Nanobody substitutions against a bacterial RelE/ParE family toxin

A tyrosine near the end of a helix is the landmark of this site on the target, a type II toxin-antitoxin system toxin of the RelE/ParE family. The same helix presents aspartate, glutamine and threonine side chains, with a hydrophobic loop and the N-terminal segment nearby. The binder is a 122-residue nanobody.

Target sequence: MMDDQKRVTVAFYRTNLGREPVREWLKALDPADRKIVGDDLQTLEYGWPLGMPLCRAIRSHKGLWEVRSNLSSGRIARVLFCMVGGRMVLLHAFIKKTQKTPDHELNVAAKRMKGEKDD

Starting nanobody: QVQLQESGGGLVQAGGSLRLSCAASGNTEDIFFTGWYRQAPGKERELVAGIIRISLVFYADSVKGRFTISRDNAKNTVYLQMNSLKPEDTAVYYCAVAKRDSDLIGSSKIYWGQGTQVTVSS

The two are predicted to dock like this:
């Protein structure tokens, strides 16, 4: 029995000029890391909501979430997203070794999230 | 394309243990997620435990410390060891796998087993 029950669908934030920053970021990753991040994102489509170690809410910004992917190099990829109408909208992505997400990365994502939720 | 067969369910007293098994057959290439879900009557199906890729595991908060997911690659079998069972764990438990259909991001398909009943009496 095949049951195509996605709980959420991945979508890419799009700028006013039509660019999709997270899609471009994914394309720039080495193929092995892109597969790791892509598989983690697709896992959430079926298992949302999931918690640590894969995914967590950002307490300082209501509605903002983070997927954490352990890359082949030992670095951690971070993808910030929000939920809009059953869509998991990917807002911003970066790679840092630190466990805490830097404020400027959060600010980029928060601004984009406001645009998604106002529209 | 992938067939899943669960086993190991049954009736158990609160505080007891059960071990569920999920044997996979067919085309098991490119599986990137394996999980155990459960569904109690009148409730939505929820993810209980999962294995992402080779070794990253996670658990629902309600089962952490009591349930352990594991894999035996030689047998294409995934297990859910359930300890310290409570009446609220009563549900039909389903095994599921997700595999990639193509190399494109967002392309995947999930396959389900038929489910096995777990009943925990007080």
């Amino acid at each position: 029995m095949m049951d195509d029950q996605k709980r959420v669908t991945v979508a890419f934030y799009r700028t006013n000029l039509g660019r999709e920053p997270v899609r471009e970021w994914l394309k720039a990753l080495d193929p092995a890391d892109r597969k790791i991040v892509g598989d983690d994102l697709q896992t959430l489509e079926y298992g949302w909501p999931l918690g640590m170690p894969l995914c967590r809410a950002i307490r300082s910004h209501k509605g903002l979430w983070e997927v954490r992917s352990n890359l082949s190099s030992g670095r951690i990829a971070r993808v910030l997203f929000c939920m809009v109408g059953g869509r998991m909208v990917l807002l911003h992505a970066f790679i840092k070794k630190t466990q805490k997400t830097p404020d400027h990365e959060l600010n980029v994502a928060a601004k984009r999230m406001k645009g998604e939720k106002d529209d | 394309q992938v067939q899943l067969q669960e086993s190991g369910g049954g009736l158990v007293q609160a505080g007891g243990s059960l071990r569920l098994s999920c044997a996979a057959s067919g085309n098991t290439e490119d599986i990137f997620f394996t999980g155990w879900y459960r569904q109690a009557p009148g409730k939505e199906r929820e993810l209980v435990a999962g294995i992402i890729r080779i070794s990253l595991v996670f658990y629902a908060d309600s089962v952490k410390g009591r349930f352990t997911i594991s894999r035996d690659n030689a047998k294409n079998t995934v297990y859910l060891q359930m300890n310290s069972l409570k009446p609220e764990d009563t549900a039909v438990y389903y095994c599921a796998v997700a595999k990639r259909d193509s190399d494109l991001i967002g392309s995947s398909k999930i396959y389900w087993g038929q489910g096995t009943q777990v009943t925990v009496s007080s």

All structures and effects described here are a model's predictions, plausible but unverified by experiment. Numbering runs sequentially along each chain, not by an antibody scheme. Each mutant is made from, and compared with, the best design so far, called the reference.

1. Lysine replaces the binder's Ser108, a CDR3 residue that hydrogen-bonds to the landmark tyrosine, target Tyr46. Predicted binding is reduced. The model cannot place the mutant with confidence, so its contacts are unknown. A long, charged side chain may not fit where the small serine sits.

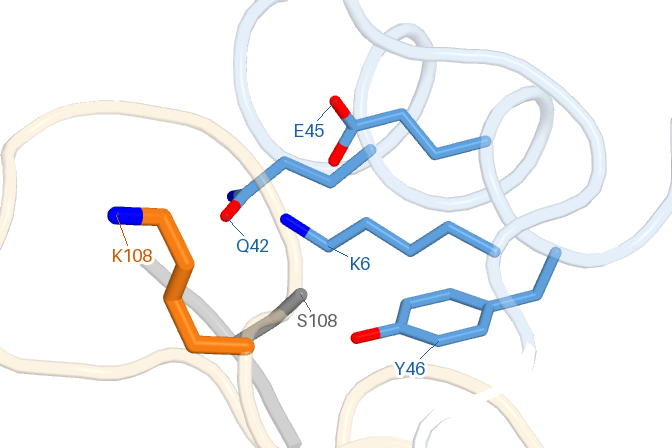
Lysine in place of Ser108, overlaid on the reference pose near target Gln42 and Tyr46, with the old side chain gray, the new one orange and target residues blue. The close-ups each come from a single predicted structure, whose polar contacts are dashed; the text counts only contacts that most of the models share.

2. This mutant has leucine in place of Ile52 and isoleucine in place of Leu56, both in CDR2. Ile52 packs against target Thr43 and Leu54, and Leu56 against target Pro53. The pair is predicted to be deleterious, and no reliable pose emerges. Only the branching of the side chains changes, which suggests that shape matters here, though either substitution could be responsible.

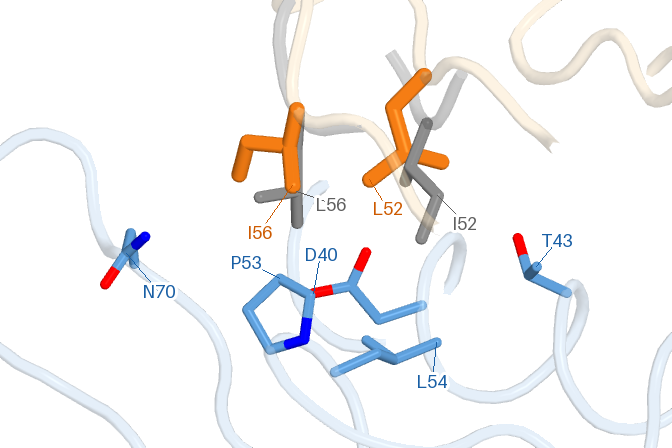
Leucine at 52 and isoleucine at 56, overlaid on the reference pose near target Thr43, Pro53 and Leu54.

3. Tyrosine goes in place of Arg100 in CDR3. The arginine forms a salt bridge with target Asp39 but also lies near the like charge of target Lys35. The result is a predicted loss, with the binding mode left uncertain. A neutral side chain gives up both the attraction and the repulsion, and the attraction probably counts for more.

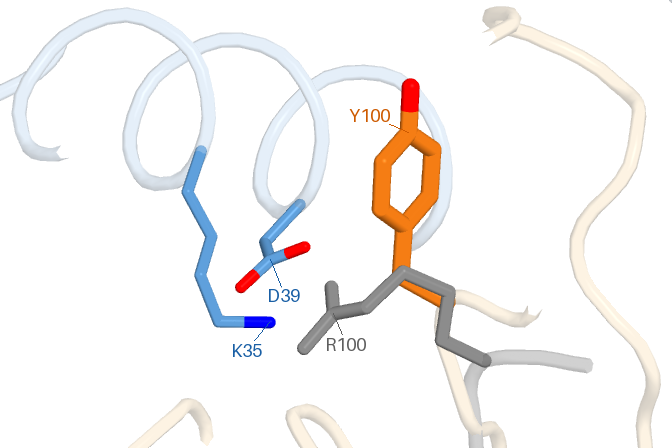
Tyrosine in place of Arg100, with target Lys35 and Asp39.

4. Arginine takes the place of Phe32, whose ring in CDR1 rests on target Asp39 and Gln42. Predicted binding is reduced, and the model settles on no dependable arrangement. Although arginine could in principle pair with the aspartate, the flat, nonpolar ring seems to suit this part of the helix better.

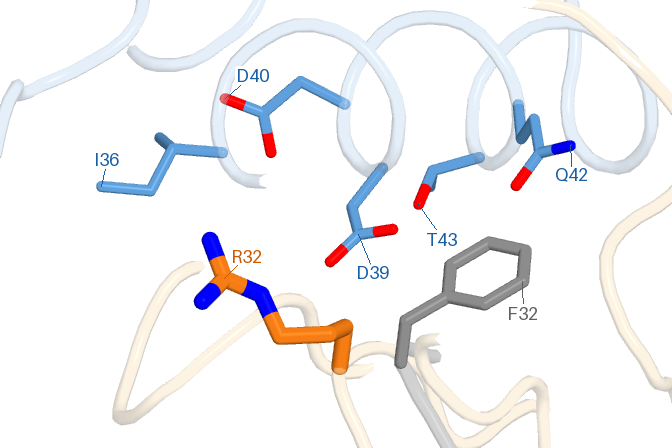
Arginine in place of Phe32, with target Asp39, Asp40 and Gln42.

5. Prolines replace Phe33 in CDR1, which packs against target Thr43, and Val57 in CDR2, which only grazes target Pro53. This gives a predicted loss and no trustworthy pose. Proline restricts the backbone and lacks an amide hydrogen, so either substitution could distort the nanobody, quite apart from the removal of the ring.

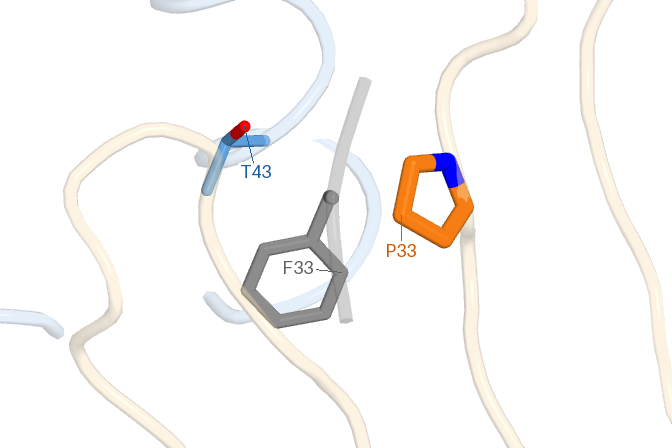
Proline in place of Phe33, with target Thr43.

6. The substitution is tyrosine in place of Gly106, a CDR3 residue whose backbone hydrogen-bonds to target Gln42. It is predicted to be deleterious, and the mutant's placement is uncertain. Glycine allows a close approach and unusual backbone angles, and tyrosine may interfere with either.

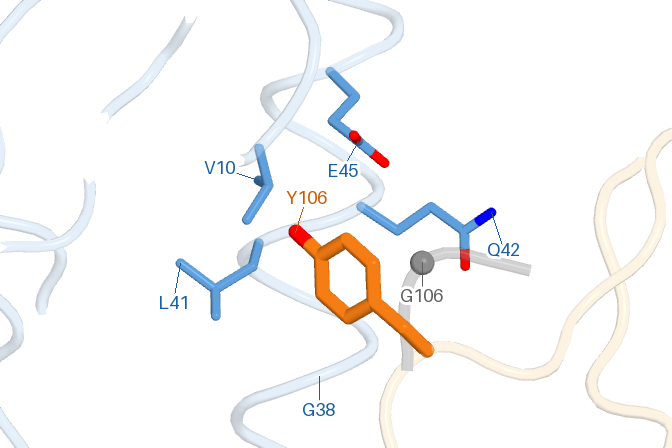
Tyrosine in place of Gly106, with target Val10, Gly38, Gln42 and Glu45.

7. Asparagine replaces Ser108, the binder's hydrogen-bond partner for target Tyr46. Predicted binding is reduced, with no convincing pose to inspect. Asparagine can form hydrogen bonds too, so this result and the lysine result together hint at limited space.

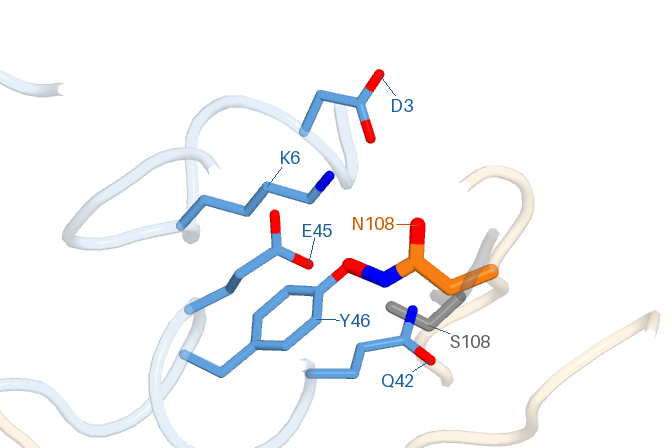
Asparagine in place of Ser108, with target Gln42, Glu45 and Tyr46.

8. Leucine goes in place of Ala98, which lies at the base of CDR3 and packs against target Tyr46. The predicted gain is large, and this mutant becomes the reference. Leu98 touches the same tyrosine, while binder Ser108 exchanges its hydrogen bond to Tyr46 for a backbone hydrogen bond to target Gln42. The larger hydrophobic side chain probably fills space beside the ring that alanine leaves empty.

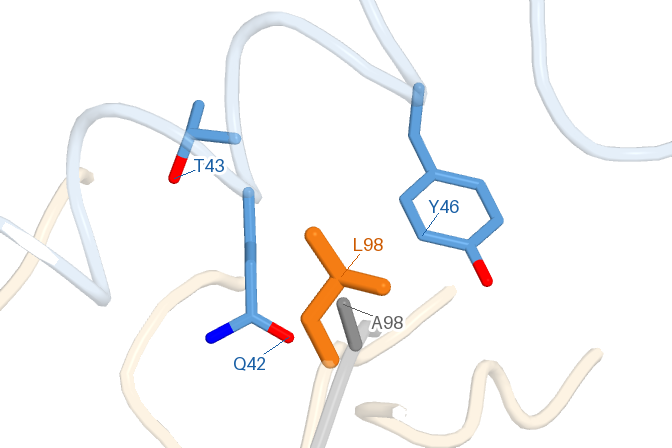
Leucine in place of Ala98, with target Gln42, Thr43 and Tyr46.

9. Two CDR3 substitutions come together: arginine in place of Ile105 and tryptophan in place of Ile110. In the current reference, Ile105 lightly brushes target Phe12, Leu26, Gly38 and Leu41, and Ile110 packs against target Gln5 and Tyr46. Predicted binding is greatly reduced, and the complex cannot be modelled reliably. A charge in nonpolar surroundings or extra bulk beside Tyr46 could be the cause, but this mutant cannot separate them.

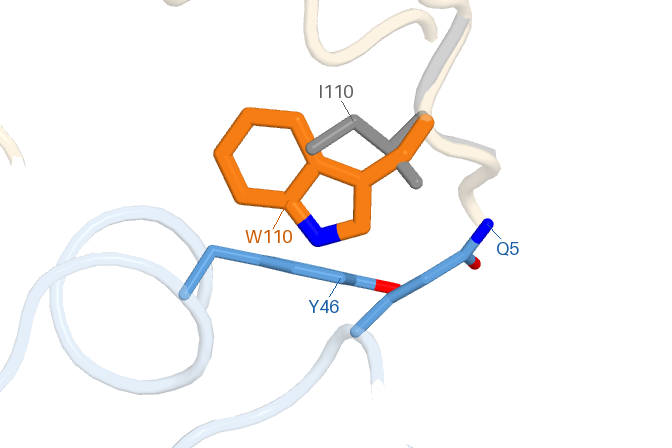
Tryptophan in place of Ile110, overlaid on the reference pose near target Gln5 and Tyr46.

10. Leucine replaces Phe32, the CDR1 residue lying against target Asp39 and Gln42. A large predicted loss follows, without a well-defined pose. Since both leucine and arginine fare worse than phenylalanine, the position probably needs the breadth and flatness of the ring, and hydrophobicity alone is not enough.

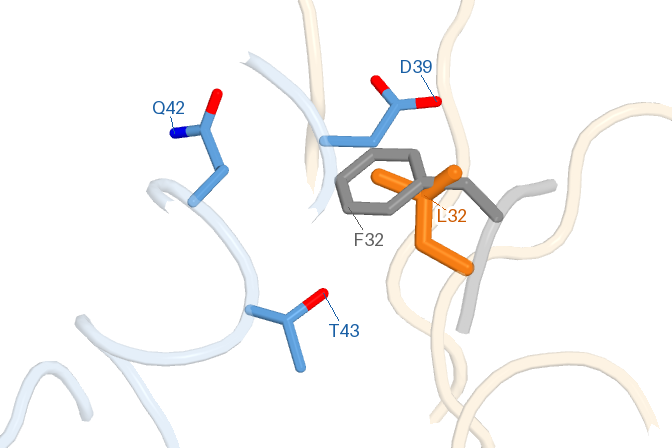
Leucine in place of Phe32, with target Asp39, Gln42 and Thr43.

11. This mutant carries arginine in place of Ile54 in CDR2 and alanine in place of Ser108 in CDR3. Ile54 has no stable contact with the target, and Ser108 now hydrogen-bonds to target Gln42 through both backbone and side chain. Predicted binding is improved, and both substitutions enter the reference. Ala108 keeps the backbone bond and packs against Gln42, while Arg54 makes no lasting contact either. A preference for a small residue at 108 would fit the lysine and asparagine results, but neither substitution is tested alone, so the credit cannot be assigned.

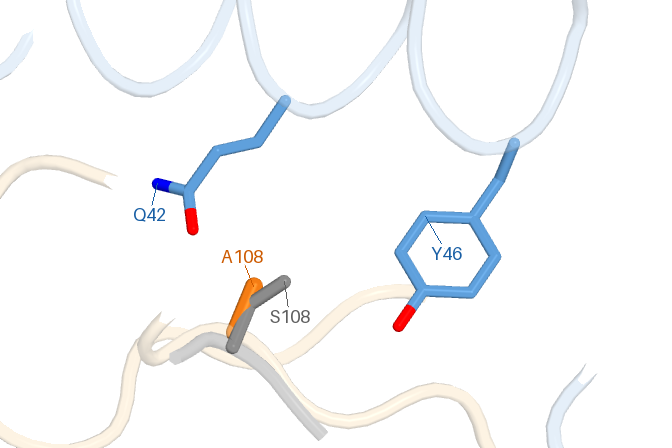
Alanine in place of Ser108, with target Gln42 and Tyr46.

12. Isoleucine takes the place of Leu98, which packs against target Tyr46. The change is predicted to be beneficial and is carried forward. Ile98 keeps that contact, and new backbone hydrogen bonds join binder Gly106 to target Lys6 and binder Ala108 to Tyr46. Isoleucine has the same bulk as leucine but branches closer to the backbone, which may seat CDR3 better against the target.

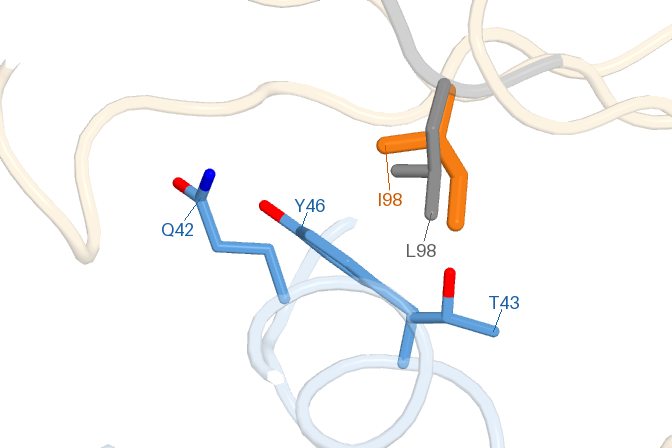
Isoleucine in place of Leu98, with target Gln42, Thr43 and Tyr46.

13. Tryptophan is tried alone in place of Ile110, another CDR3 residue that packs against target Tyr46. It is predicted to be strongly deleterious, and the model finds no credible pose. The indole is probably too large for this spot. This substitution could account for the predicted loss in mutant 9, leaving the effect of arginine at 105 unknown.

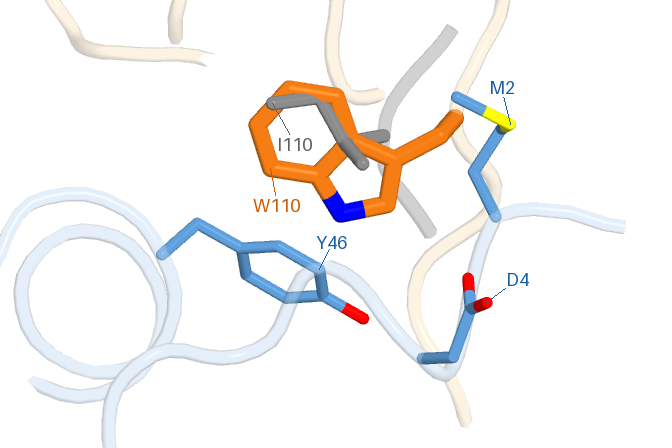
Tryptophan in place of Ile110, with target Met2, Asp4 and Tyr46.

14. Serine replaces Gly106, whose backbone now hydrogen-bonds to target Lys6 and Gln42. Predicted binding is sharply reduced. Ser106 loses those bonds and scarcely reaches Gln42. The interface shifts around it: binder Ile105 gains a backbone hydrogen bond to Gln42 but leaves target Val10, and binder Arg53 stops packing against target Asp39. As with tyrosine, adding a side chain appears to disturb the close fit of this loop.

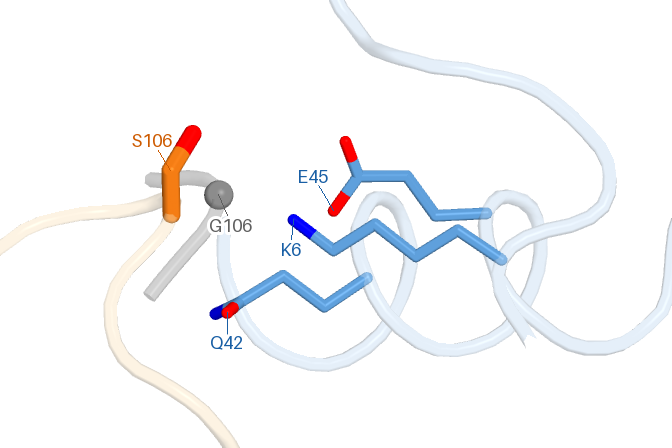
Serine in place of Gly106, with target Lys6, Gln42 and Glu45.

15. Glutamine goes in place of Ser107, a CDR3 residue with a backbone hydrogen bond to target Gln42. The outcome is a large predicted loss. Gln107 retains that bond, but binder Gly106 loses its bond to target Lys6, and framework Trp112 loses its bond to the backbone of target Asp3. The longer side chain may shift the loop relative to the target's N-terminal segment, though its own contacts do not explain the result.

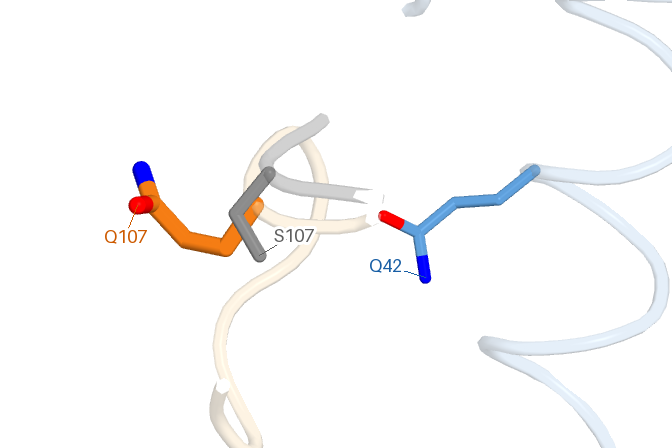
Glutamine in place of Ser107, with target Gln42.

16. Aspartate replaces Phe33, which packs against target Thr43, and alanine replaces Gly106, which bonds through its backbone to target Lys6 and Gln42. Together they are predicted to be strongly deleterious. Asp33 still touches Thr43 and adds a hydrogen bond to it, but Ala106 loses the backbone bonds. Binder Phe32 also leaves Gln42, and framework Tyr37 loses its bond to the backbone of target Tyr46. Ala106 behaves much as serine does there, making it a likely contributor, although Asp33 may share the responsibility.

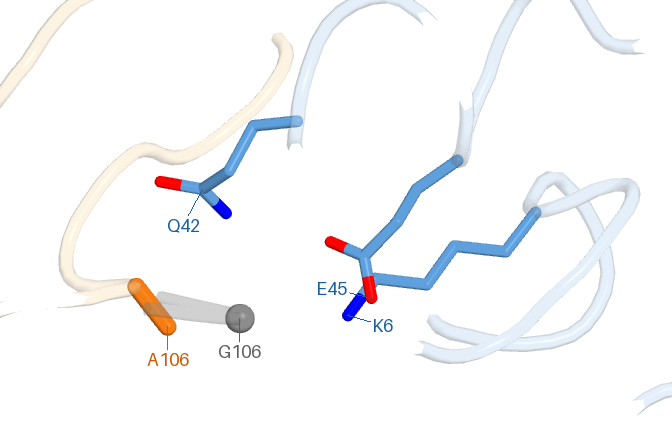
Alanine in place of Gly106, with target Lys6, Gln42 and Glu45.

17. Leucine takes the place of Phe58, a CDR2 residue that packs against Leu50 in the target's hydrophobic loop. Predicted binding is improved, making this the new reference. Leu58 packs against target Pro53 and Leu54 instead. Binder Arg53 gains a salt bridge with target Asp39 and a hydrogen bond to the backbone of target Ile36, while binder Trp112 loses its contacts with target Met2 and Asp3. The smaller side chain may let CDR2 settle more snugly onto the target.

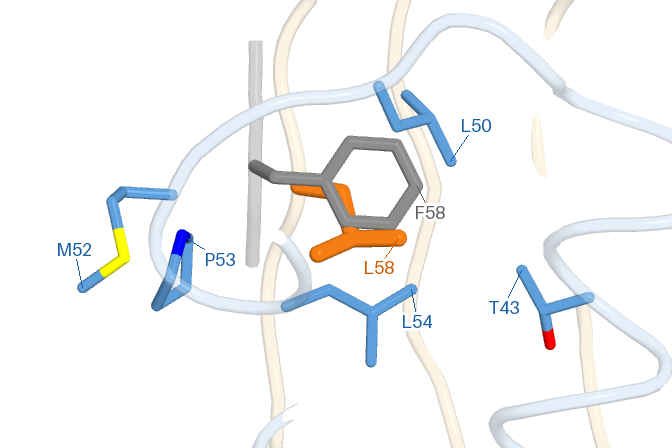
Leucine in place of Phe58, with target Leu50, Pro53 and Leu54.

18. Glutamate replaces Leu58, which lies against target Pro53 and Leu54. There is a large predicted loss. Glu58 still touches Pro53 and hydrogen-bonds to the backbone of Leu54, but binder Ile52 loses its packing on Leu54, and binder Arg53 loses its bonds to target Ile36 and Asp39. The new hydrogen bond probably cannot repay the cost of putting a charge against a nonpolar patch.

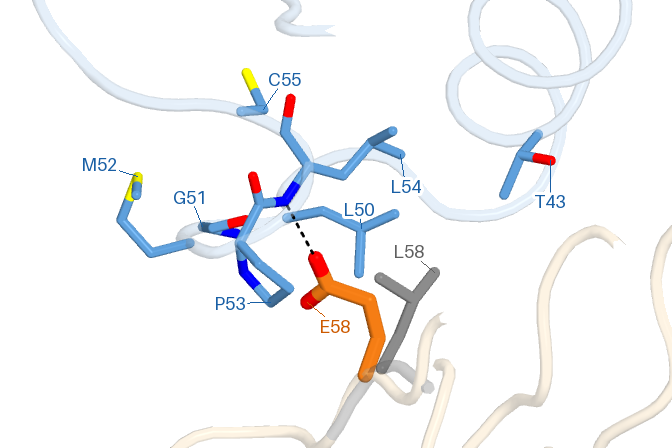
Glutamate in place of Leu58, with target Leu50, Met52, Pro53 and Leu54.

The best design overall is mutant 17, which has a confidently modelled interface and far better predicted binding than the starting nanobody. It carries arginine in place of Ile54, leucine in place of Phe58, isoleucine in place of Ala98 and alanine in place of Ser108.

Final nanobody: QVQLQESGGGLVQAGGSLRLSCAASGNTEDIFFTGWYRQAPGKERELVAGIIRRSLVLYADSVKGRFTISRDNAKNTVYLQMNSLKPEDTAVYYCAVIKRDSDLIGSAKIYWGQGTQVTVSS

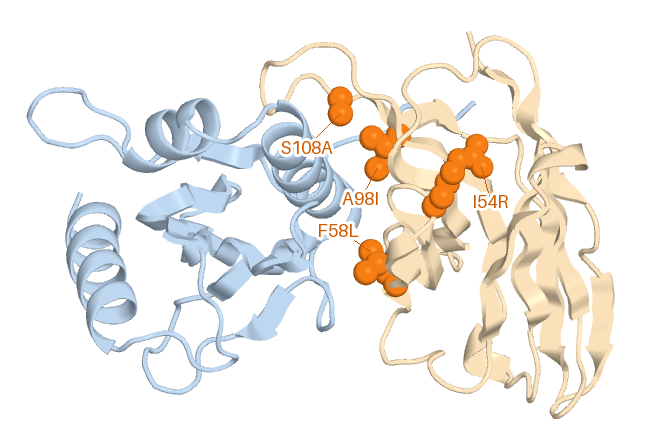
The whole final complex, with the target pale blue, the binder pale orange and the side chains that differ from the start as orange spheres.

The predictions favor a binder that surrounds target Tyr46 with well-fitted hydrophobic side chains: isoleucine at 98 and 110, alongside framework Tyr37. They also favor small residues at binder positions 106 to 108, where the backbone hydrogen-bonds to target Lys6, Gln42 and Tyr46. Glycine at 106 and serine at 107 do better than the replacements tried, and alanine is the choice at 108, though it is tested only together with Arg54.

Along the target helix, the preferred arrangement has the ring of binder Phe32 over Asp39 and Gln42, and that of binder Phe33 against Thr43. Binder Arg53 and Arg100 supply positive charge for target Asp39, with Arg53 also reaching Asp40. The target loop from Leu50 to Leu54 is best met by the aliphatic binder residues Leu47, Ile52, Leu56 and Leu58.

The predictions argue against any side chain at 106, longer side chains at 107 or 108, tryptophan at 110, glutamate at 58, and loss of the ring at 32 or the charge at 100. A new hydrogen bond is not enough to improve predicted binding when the packing around it suffers.